Engineer: The target is the global nitrogen regulator of Synechococcus elongatus: MLANENSLLTMFRELGSGKLPLQIEQFERGKTIFFPGDPAERVYLLVKGAVKLSRVYESGEEITVALLRENSVFGVLSLLTGQRSDRFYHAVAFTPVQLFSVPIEFMQKALIERPELANVMLQGLSSRILQTEMMIETLAHRDMGSRLVSFLLILCRDFGIPSPDGITIDLKLSHQAIAEAIGSTRVTVTRLLGDLRESKLIAIHKKRITVFNPVALSQQFS

The starting minibinder has 82 residues: GKQEKIDKLVDFMKEQVASGRSPFTPEENEKIIDFQEEAMKVLSNESLEELFRRAQEVQRKSDVLEFLKLFNRIFISPLLRR

A model of the two together, with the target as the first chain:
Amino acid sequence: MLANENSLLTMFRELGSGKLPLQIEQFERGKTIFFPGDPAERVYLLVKGAVKLSRVYESGEEITVALLRENSVFGVLSLLTGQRSDRFYHAVAFTPVQLFSVPIEFMQKALIERPELANVMLQGLSSRILQTEMMIETLAHRDMGSRLVSFLLILCRDFGIPSPDGITIDLKLSHQAIAEAIGSTRVTVTRLLGDLRESKLIAIHKKRITVFNPVALSQQFS
Amino acid sequence: GKQEKIDKLVDFMKEQVASGRSPFTPEENEKIIDFQEEAMKVLSNESLEELFRRAQEVQRKSDVLEFLKLFNRIFISPLLRR
């Protein structure tokens, strides 16, 4: 998987150095990259930060389907059809992000002309599917404490940096952003994080969460 | 056996630290390596084999942080079940 994400970055950089129309885009936390219903015209690679993909229903309810880490590809549904389609997901910068983007027709052409890139893309899509499966399992928890624990473990896996005391999630996280990701409220997330701190399972310093013992955390609220 | 693979992985981390390929202080490196060694003891044999195999693919010039990120993926993934 690590080699997979590095292979995607290499592929996009090679496409850009060949004078293809690669663009560098940046979004502040909370900004929309694309809305459902927007024309699907570009494929994206997440270079820095985290992106939330969600489904938005007519009720206004929003369900997170993936939290993408660096070197994730997204905006790819139209690659297979060869025809214009609308965005299915809402894509939002979960943190400040930097993206590479390429027009979808150029990506389609590149994949046809250089079949070795298709294997790199397939590996990226497999990783993307696994990210969605992990969120499905997280949201399947009925208890909000269990959802938060599962989400924090995903963050440890995908954004964790080992530290002397455990694993520090290398993201600045607001309680509101966490609440939106797991379908909770800011007040509930604040209370639950407080409970985890009192149990000495986590620490929070400069908006970064350190998980002292991931095994012990995984057993909380079960 | 399992302990031999753990010893080799600990030695790899120590080599990277000794070569200056770590963003951590000497005291931090010692504690991090101790934590990683204990965590490796609780991995399944399958997870440890996967870590060992993937660690061999890490370039010798990579710092210890790249190995630790790989470890996190393998260590945490089983915990994401109910």

Where does it sit?

Analyst: Against target helices bearing L153, R157 and V215, and a loop around P164. All structures and binding effects here are computed, not measured.

Engineer: Round 1 changes I to W at position 76 and L to W at 80, in binder helix 4. I76 touches target L153, C156, R157, I167 and P214; L80 touches target M134, L153 and I154. Summarise the consequence.

Analyst: Greatly reduced predicted binding, with no reliable pose. Two tryptophans may overcrowd this patch. The start remains the baseline.

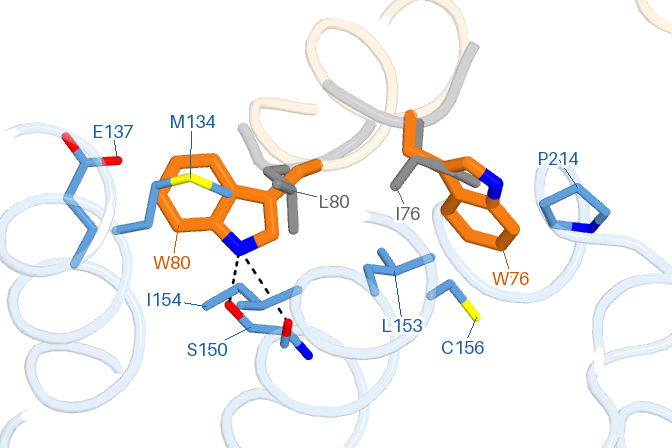
Changes I76W and L80W appear near target M134 and L153, with old side chains gray, new ones orange and target residues blue. In every panel, a dashed line is a polar contact in that particular model; the description keeps to bonds found in a majority of the models.

Engineer: Round 2 changes E to W at 28 and K to S at 31, both helix 2 residues resting on target P164. Does binding weaken, as my colleague thinks?

Analyst: Yes, sharply, in the prediction. The binder finds no dependable placement, perhaps because the original long side chains cradle that proline.

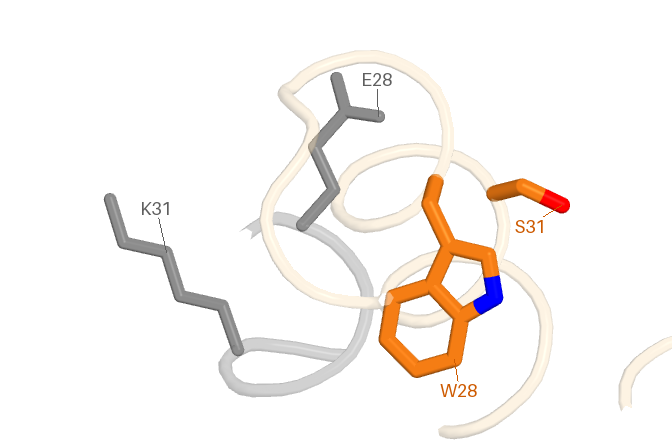
Changes E28W and K31S appear with no target residue near enough to draw.

Engineer: Round 3 changes F to M at loop position 24, which grazes target P162, and L to F at 80, against target M134, L153 and I154. Keep or toss?

Analyst: Either; predicted binding is about level, so the baseline stays. Both replacements keep those contacts, probably because they remain hydrophobic.

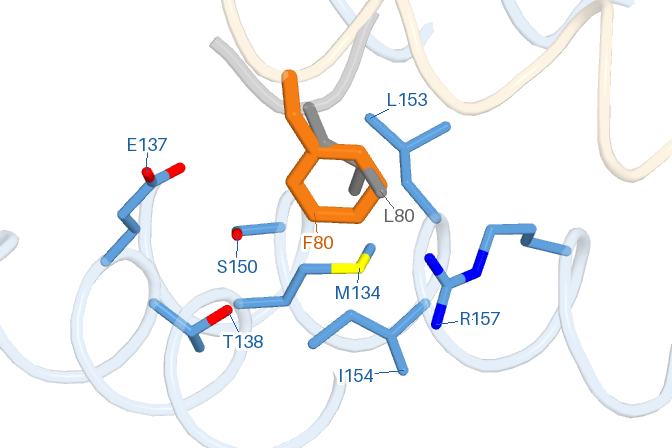
Change L80F is shown with target M134, L153 and I154.

Engineer: Round 4 changes F to E at 35, against target G166, and R to Q at 73. R73 touches target L2 and R157 and pairs with D158, near positive R69. Upgrade or downgrade?

Analyst: Neither; a predicted sideways move. The pose differs: E35 has no stable partner and Q73 grazes target P214 and V215. Relieved repulsion may offset the lost salt bridge.

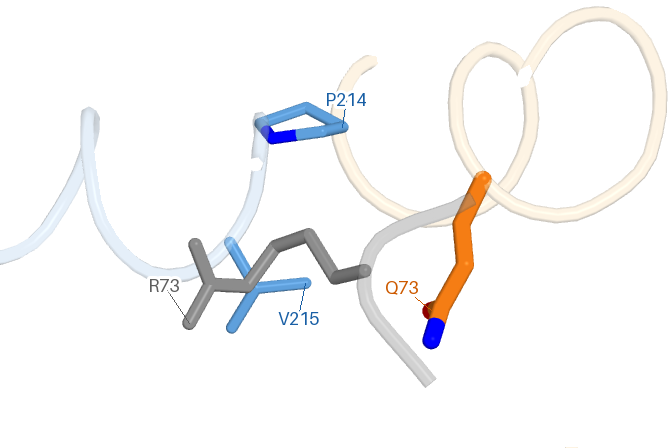
Change R73Q is shown with target P214 and V215.

Engineer: Round 5 changes R to Y at 73, beside target L2, R157 and D158, and F to I at 75, against target P214 and V215. Is that an upgrade?

Analyst: No, a predicted downgrade. Y73 keeps L2 and R157 without the salt bridge, while I75 only brushes target I167 and P214. Either loss could matter.

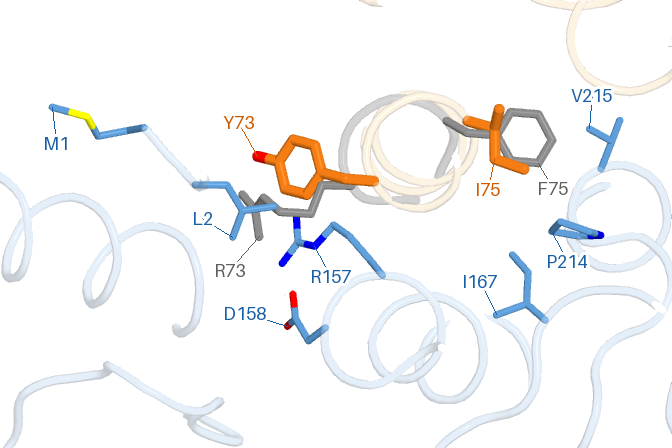
Changes R73Y and F75I appear with target L2, R157, D158 and P214.

Engineer: Round 6 changes F to L at 75, against target P214 and V215, and P to I at 78, which has no regular contact. What happens to binding?

Analyst: Greatly enhanced predicted binding; this becomes the baseline. Neither new residue holds a contact, but binder F35 gains target N213 and binder V42 gains target V215. Removing proline may steady helix 4, though the changes aren't separated.

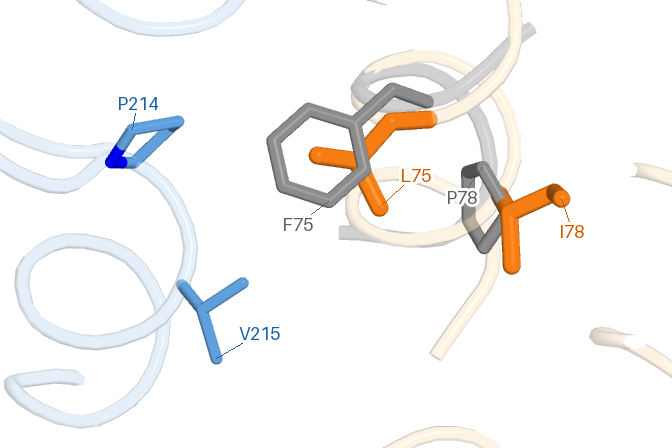
Changes F75L and P78I appear with target P214 and V215.

Engineer: Round 7 changes I to L at 32, on target P164, and V to N at 42, on target V215, both in helix 2. My colleague expects poorer binding. Your opinion?

Analyst: No, predicted binding is comparable, so neither is kept. L32 spans target P162 to P164; N42 keeps V215 and adds a backbone hydrogen bond to target Q219. The extra contacts bring no evident benefit.

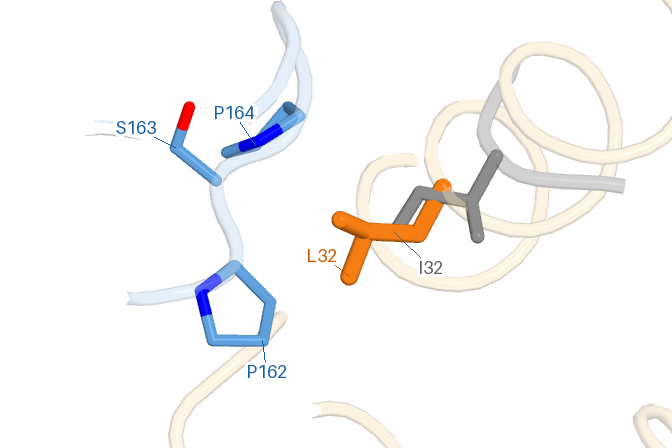
Change I32L is shown with target P162, S163 and P164.

Engineer: Round 8 changes L to I at 9, in helix 1 without a lasting contact, and V to L at 42, on target V215. Keep or toss?

Analyst: Keep both; predicted binding improves. L42 covers target V215 and A216, its backbone bonding to Q219, and binder A39 now meets V215. Leucine's longer hydrophobic reach may help, although I9 could contribute.

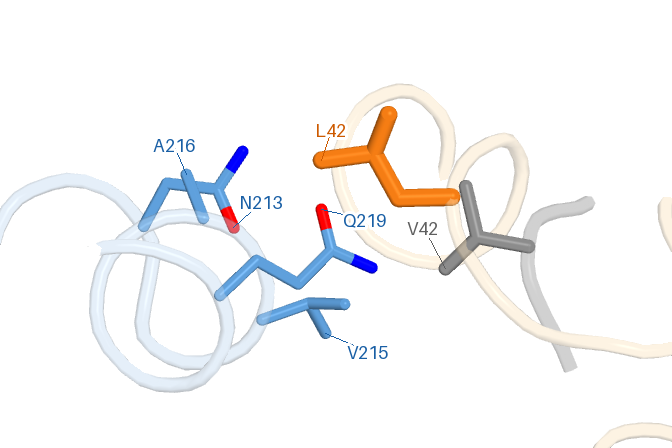
Change V42L is shown with target V215, A216 and Q219.

Engineer: Round 9 changes K to M at 31, on target P164, and F to A at 35, on target P164 and D165. Upgrade or downgrade?

Analyst: A large predicted downgrade, without a credible pose. Losing lysine's charge and the aromatic ring together may loosen helix 2 from that acidic loop.

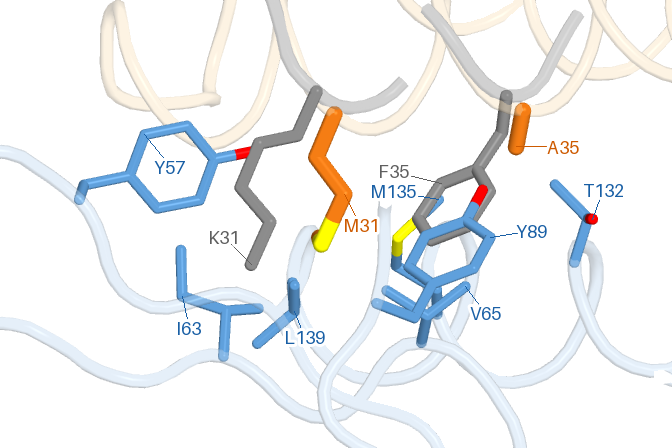
Changes K31M and F35A appear with target Y57, Y89 and M135.

Engineer: Round 10 changes E to W at 28, on target P164, and I to G at 32, on target S163 and P164. Is it an upgrade?

Analyst: No, a steep predicted downgrade. The pose shifts, neither replacement holds a contact, and binder K31 and F35 lose their loop contacts. Glycine removes packing and may weaken the helix; tryptophan may also fit poorly.

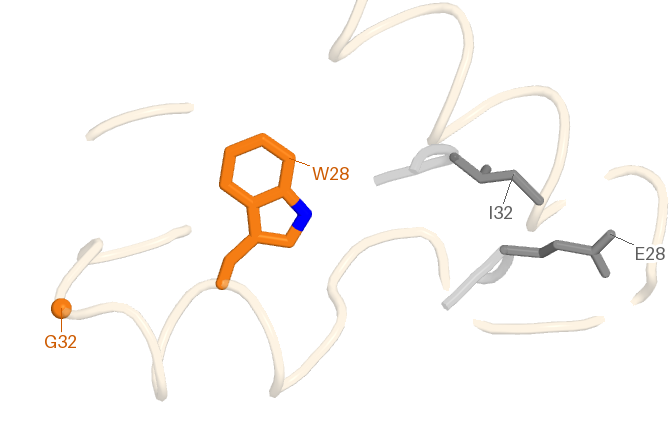
Changes E28W and I32G appear with no target residue within drawing range.

Engineer: Round 11 changes N to V at 72, against target I167, and R to L at 81, which has no stable partner. Summarise the effect.

Analyst: Much reduced predicted binding, with the placement uncertain. Valine's branching might suit this spot in helix 4 poorly, but the contacts don't settle the cause.

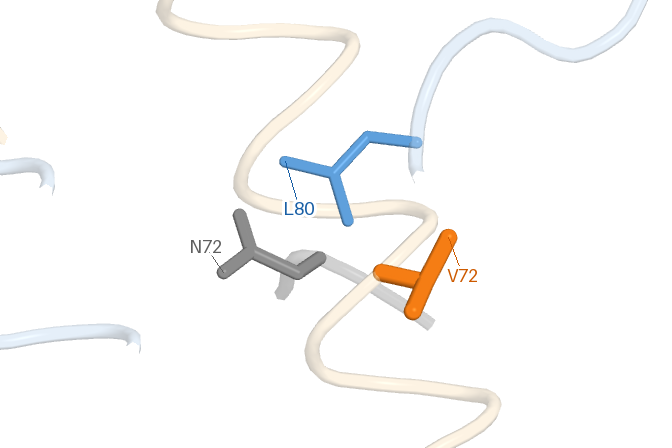
Change N72V is shown with the target's own L80.

Engineer: Round 12 changes F to K at 35, on target P164 and D165, and I to F at 78, without a lasting contact. Is my colleague right to expect weaker binding?

Analyst: Yes, though the predicted loss is slight. K35 touches target D165 and G166 and hydrogen-bonds to F212's backbone. Binder A39 and L42 lose contacts around target V215, possibly outweighing that gain.

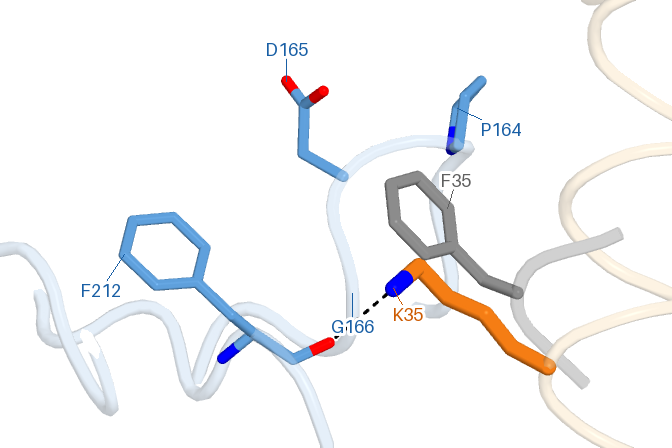
Change F35K is shown with target D165, G166 and F212.

Engineer: Round 13 changes F to V at 24, skimming target P162 to P164, and L to I at 80, on target M134, L153 and I154. Keep or toss?

Analyst: Toss; predicted binding worsens. V24 loses the loop, while I80 keeps its partners. Valine may be too short, or isoleucine's shape less suitable.

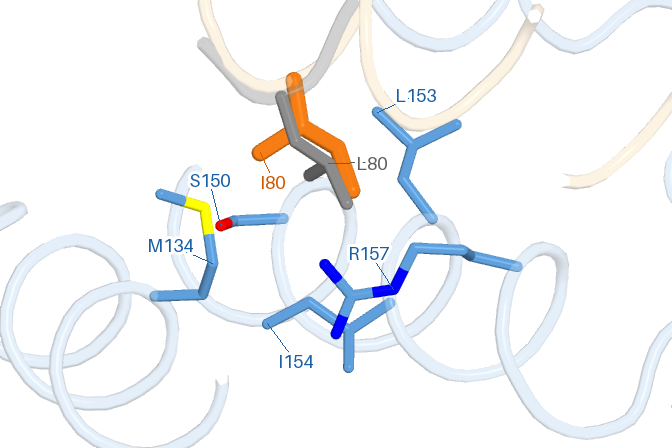
Change L80I is shown with target M134, L153 and I154.

Engineer: Round 14 changes E to F at 28, on target P164, and A to Q at 39, on target V215. Upgrade or downgrade?

Analyst: A severe predicted downgrade, with no trustworthy pose. Glutamine may crowd V215, and an aromatic at 28 again accompanies a large loss, though never as the sole change.

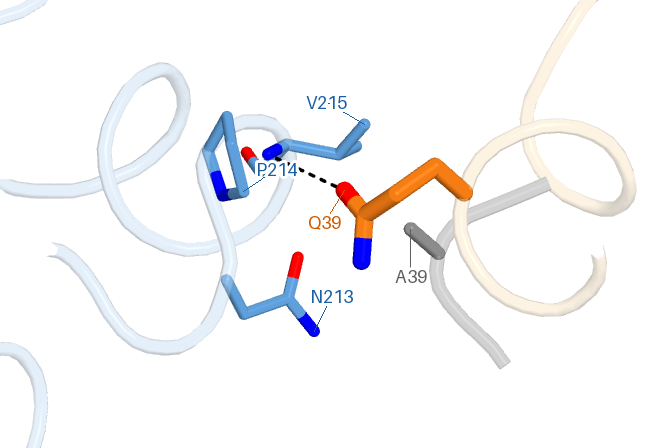
Change A39Q is shown with target N213, P214 and V215.

Engineer: Round 15 changes I to L at 32, on target S163 and P164, and I to V at 76, on target L153, C156 and R157. An upgrade?

Analyst: No, more of a predicted sidegrade, so the baseline stands. Both keep their partners, suggesting that similar aliphatic side chains serve equally.

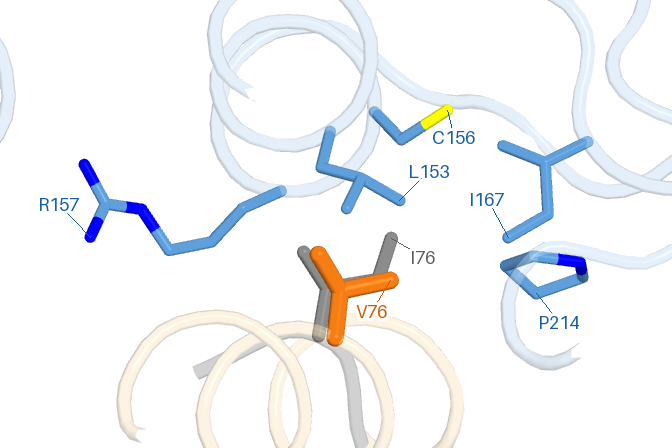
Change I76V is shown with target L153, C156 and R157.

Engineer: Round 16 changes A to T at 39, on target V215, and I to Y at 76, on target L153, C156 and R157. What is the consequence?

Analyst: Reduced predicted binding. T39 keeps V215, but Y76 trades L153 and C156 for target I167 and P214. The ring may be too large for isoleucine's niche, though threonine could share the blame.

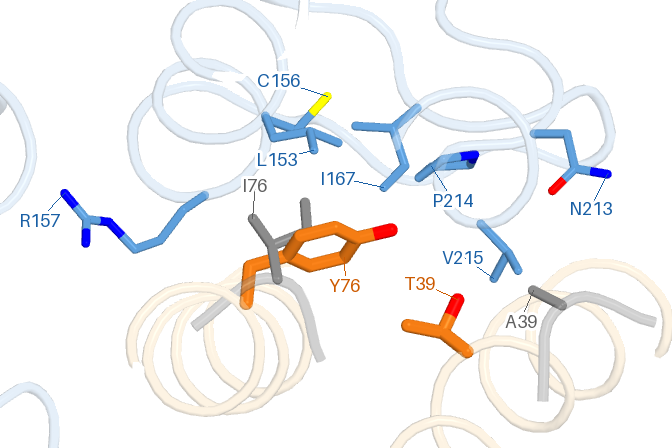
Changes A39T and I76Y appear with target L153, I167, P214 and V215.

Engineer: Round 17 changes F to Q at 35, on target P164 and D165, and I to V at 74, in helix 4 without a regular contact. Is binding poorer, as my colleague thinks?

Analyst: No, it is predicted to be stronger, and both changes are kept. Q35 touches D165 and hydrogen-bonds to P164's backbone; V74 has no stable partner. A neutral amide may suit this loop, though its effect isn't isolated.

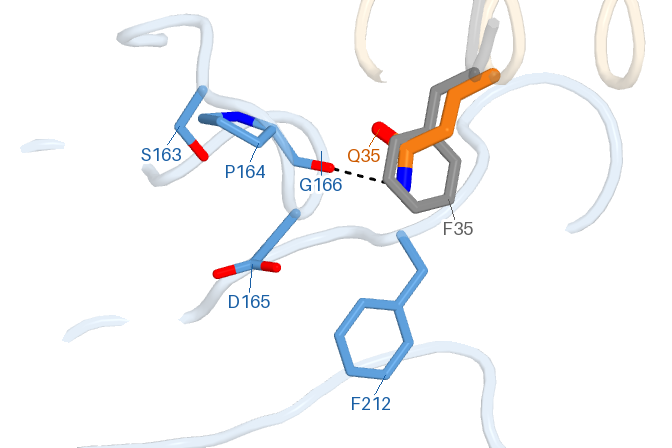
Change F35Q is shown with target P164, D165 and G166.

Engineer: Which design is best overall?

Analyst: That one, predicted to bind far better than the start. It carries I9, Q35, L42, V74, L75 and I78: GKQEKIDKIVDFMKEQVASGRSPFTPEENEKIIDQQEEAMKLLSNESLEELFRRAQEVQRKSDVLEFLKLFNRVLISILLRR

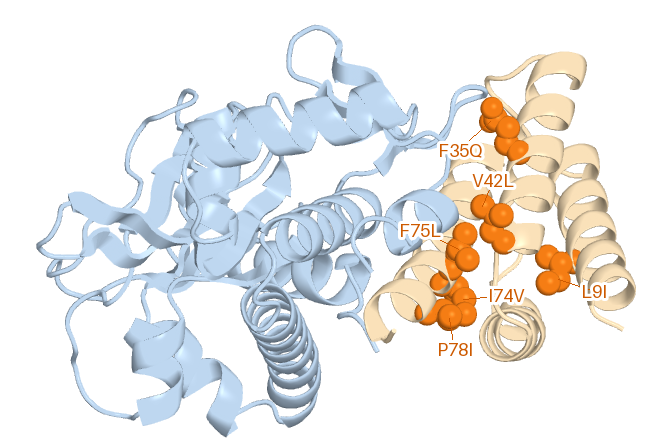
The final complex shows the target pale blue, the binder pale orange and side chains differing from the start as orange spheres.

Engineer: What does this target want from a binder?

Analyst: The predictions favor two helices sharing the interface. On binder helix 4, they favor isoleucine or valine at 76 against target L153 and C156, leucine or phenylalanine at 80 against target M134 and I154, and leucines at 75 and 79 by target V215. Binder N72 rests on target I167, and isoleucine appears preferable to proline at 78.

On helix 2, they favor E28, K31 and isoleucine or leucine at 32 around target P164, supported by binder F24, with glutamine at 35 bonding to that loop's backbone. A small alanine at 39 and a longer leucine at 42 cover target V215.

They disfavor aromatics at 28 or 76, larger polar residues at 39, and stripping 32 or 35 down to tiny side chains. Since the changes come in pairs, each single-position preference remains an inference.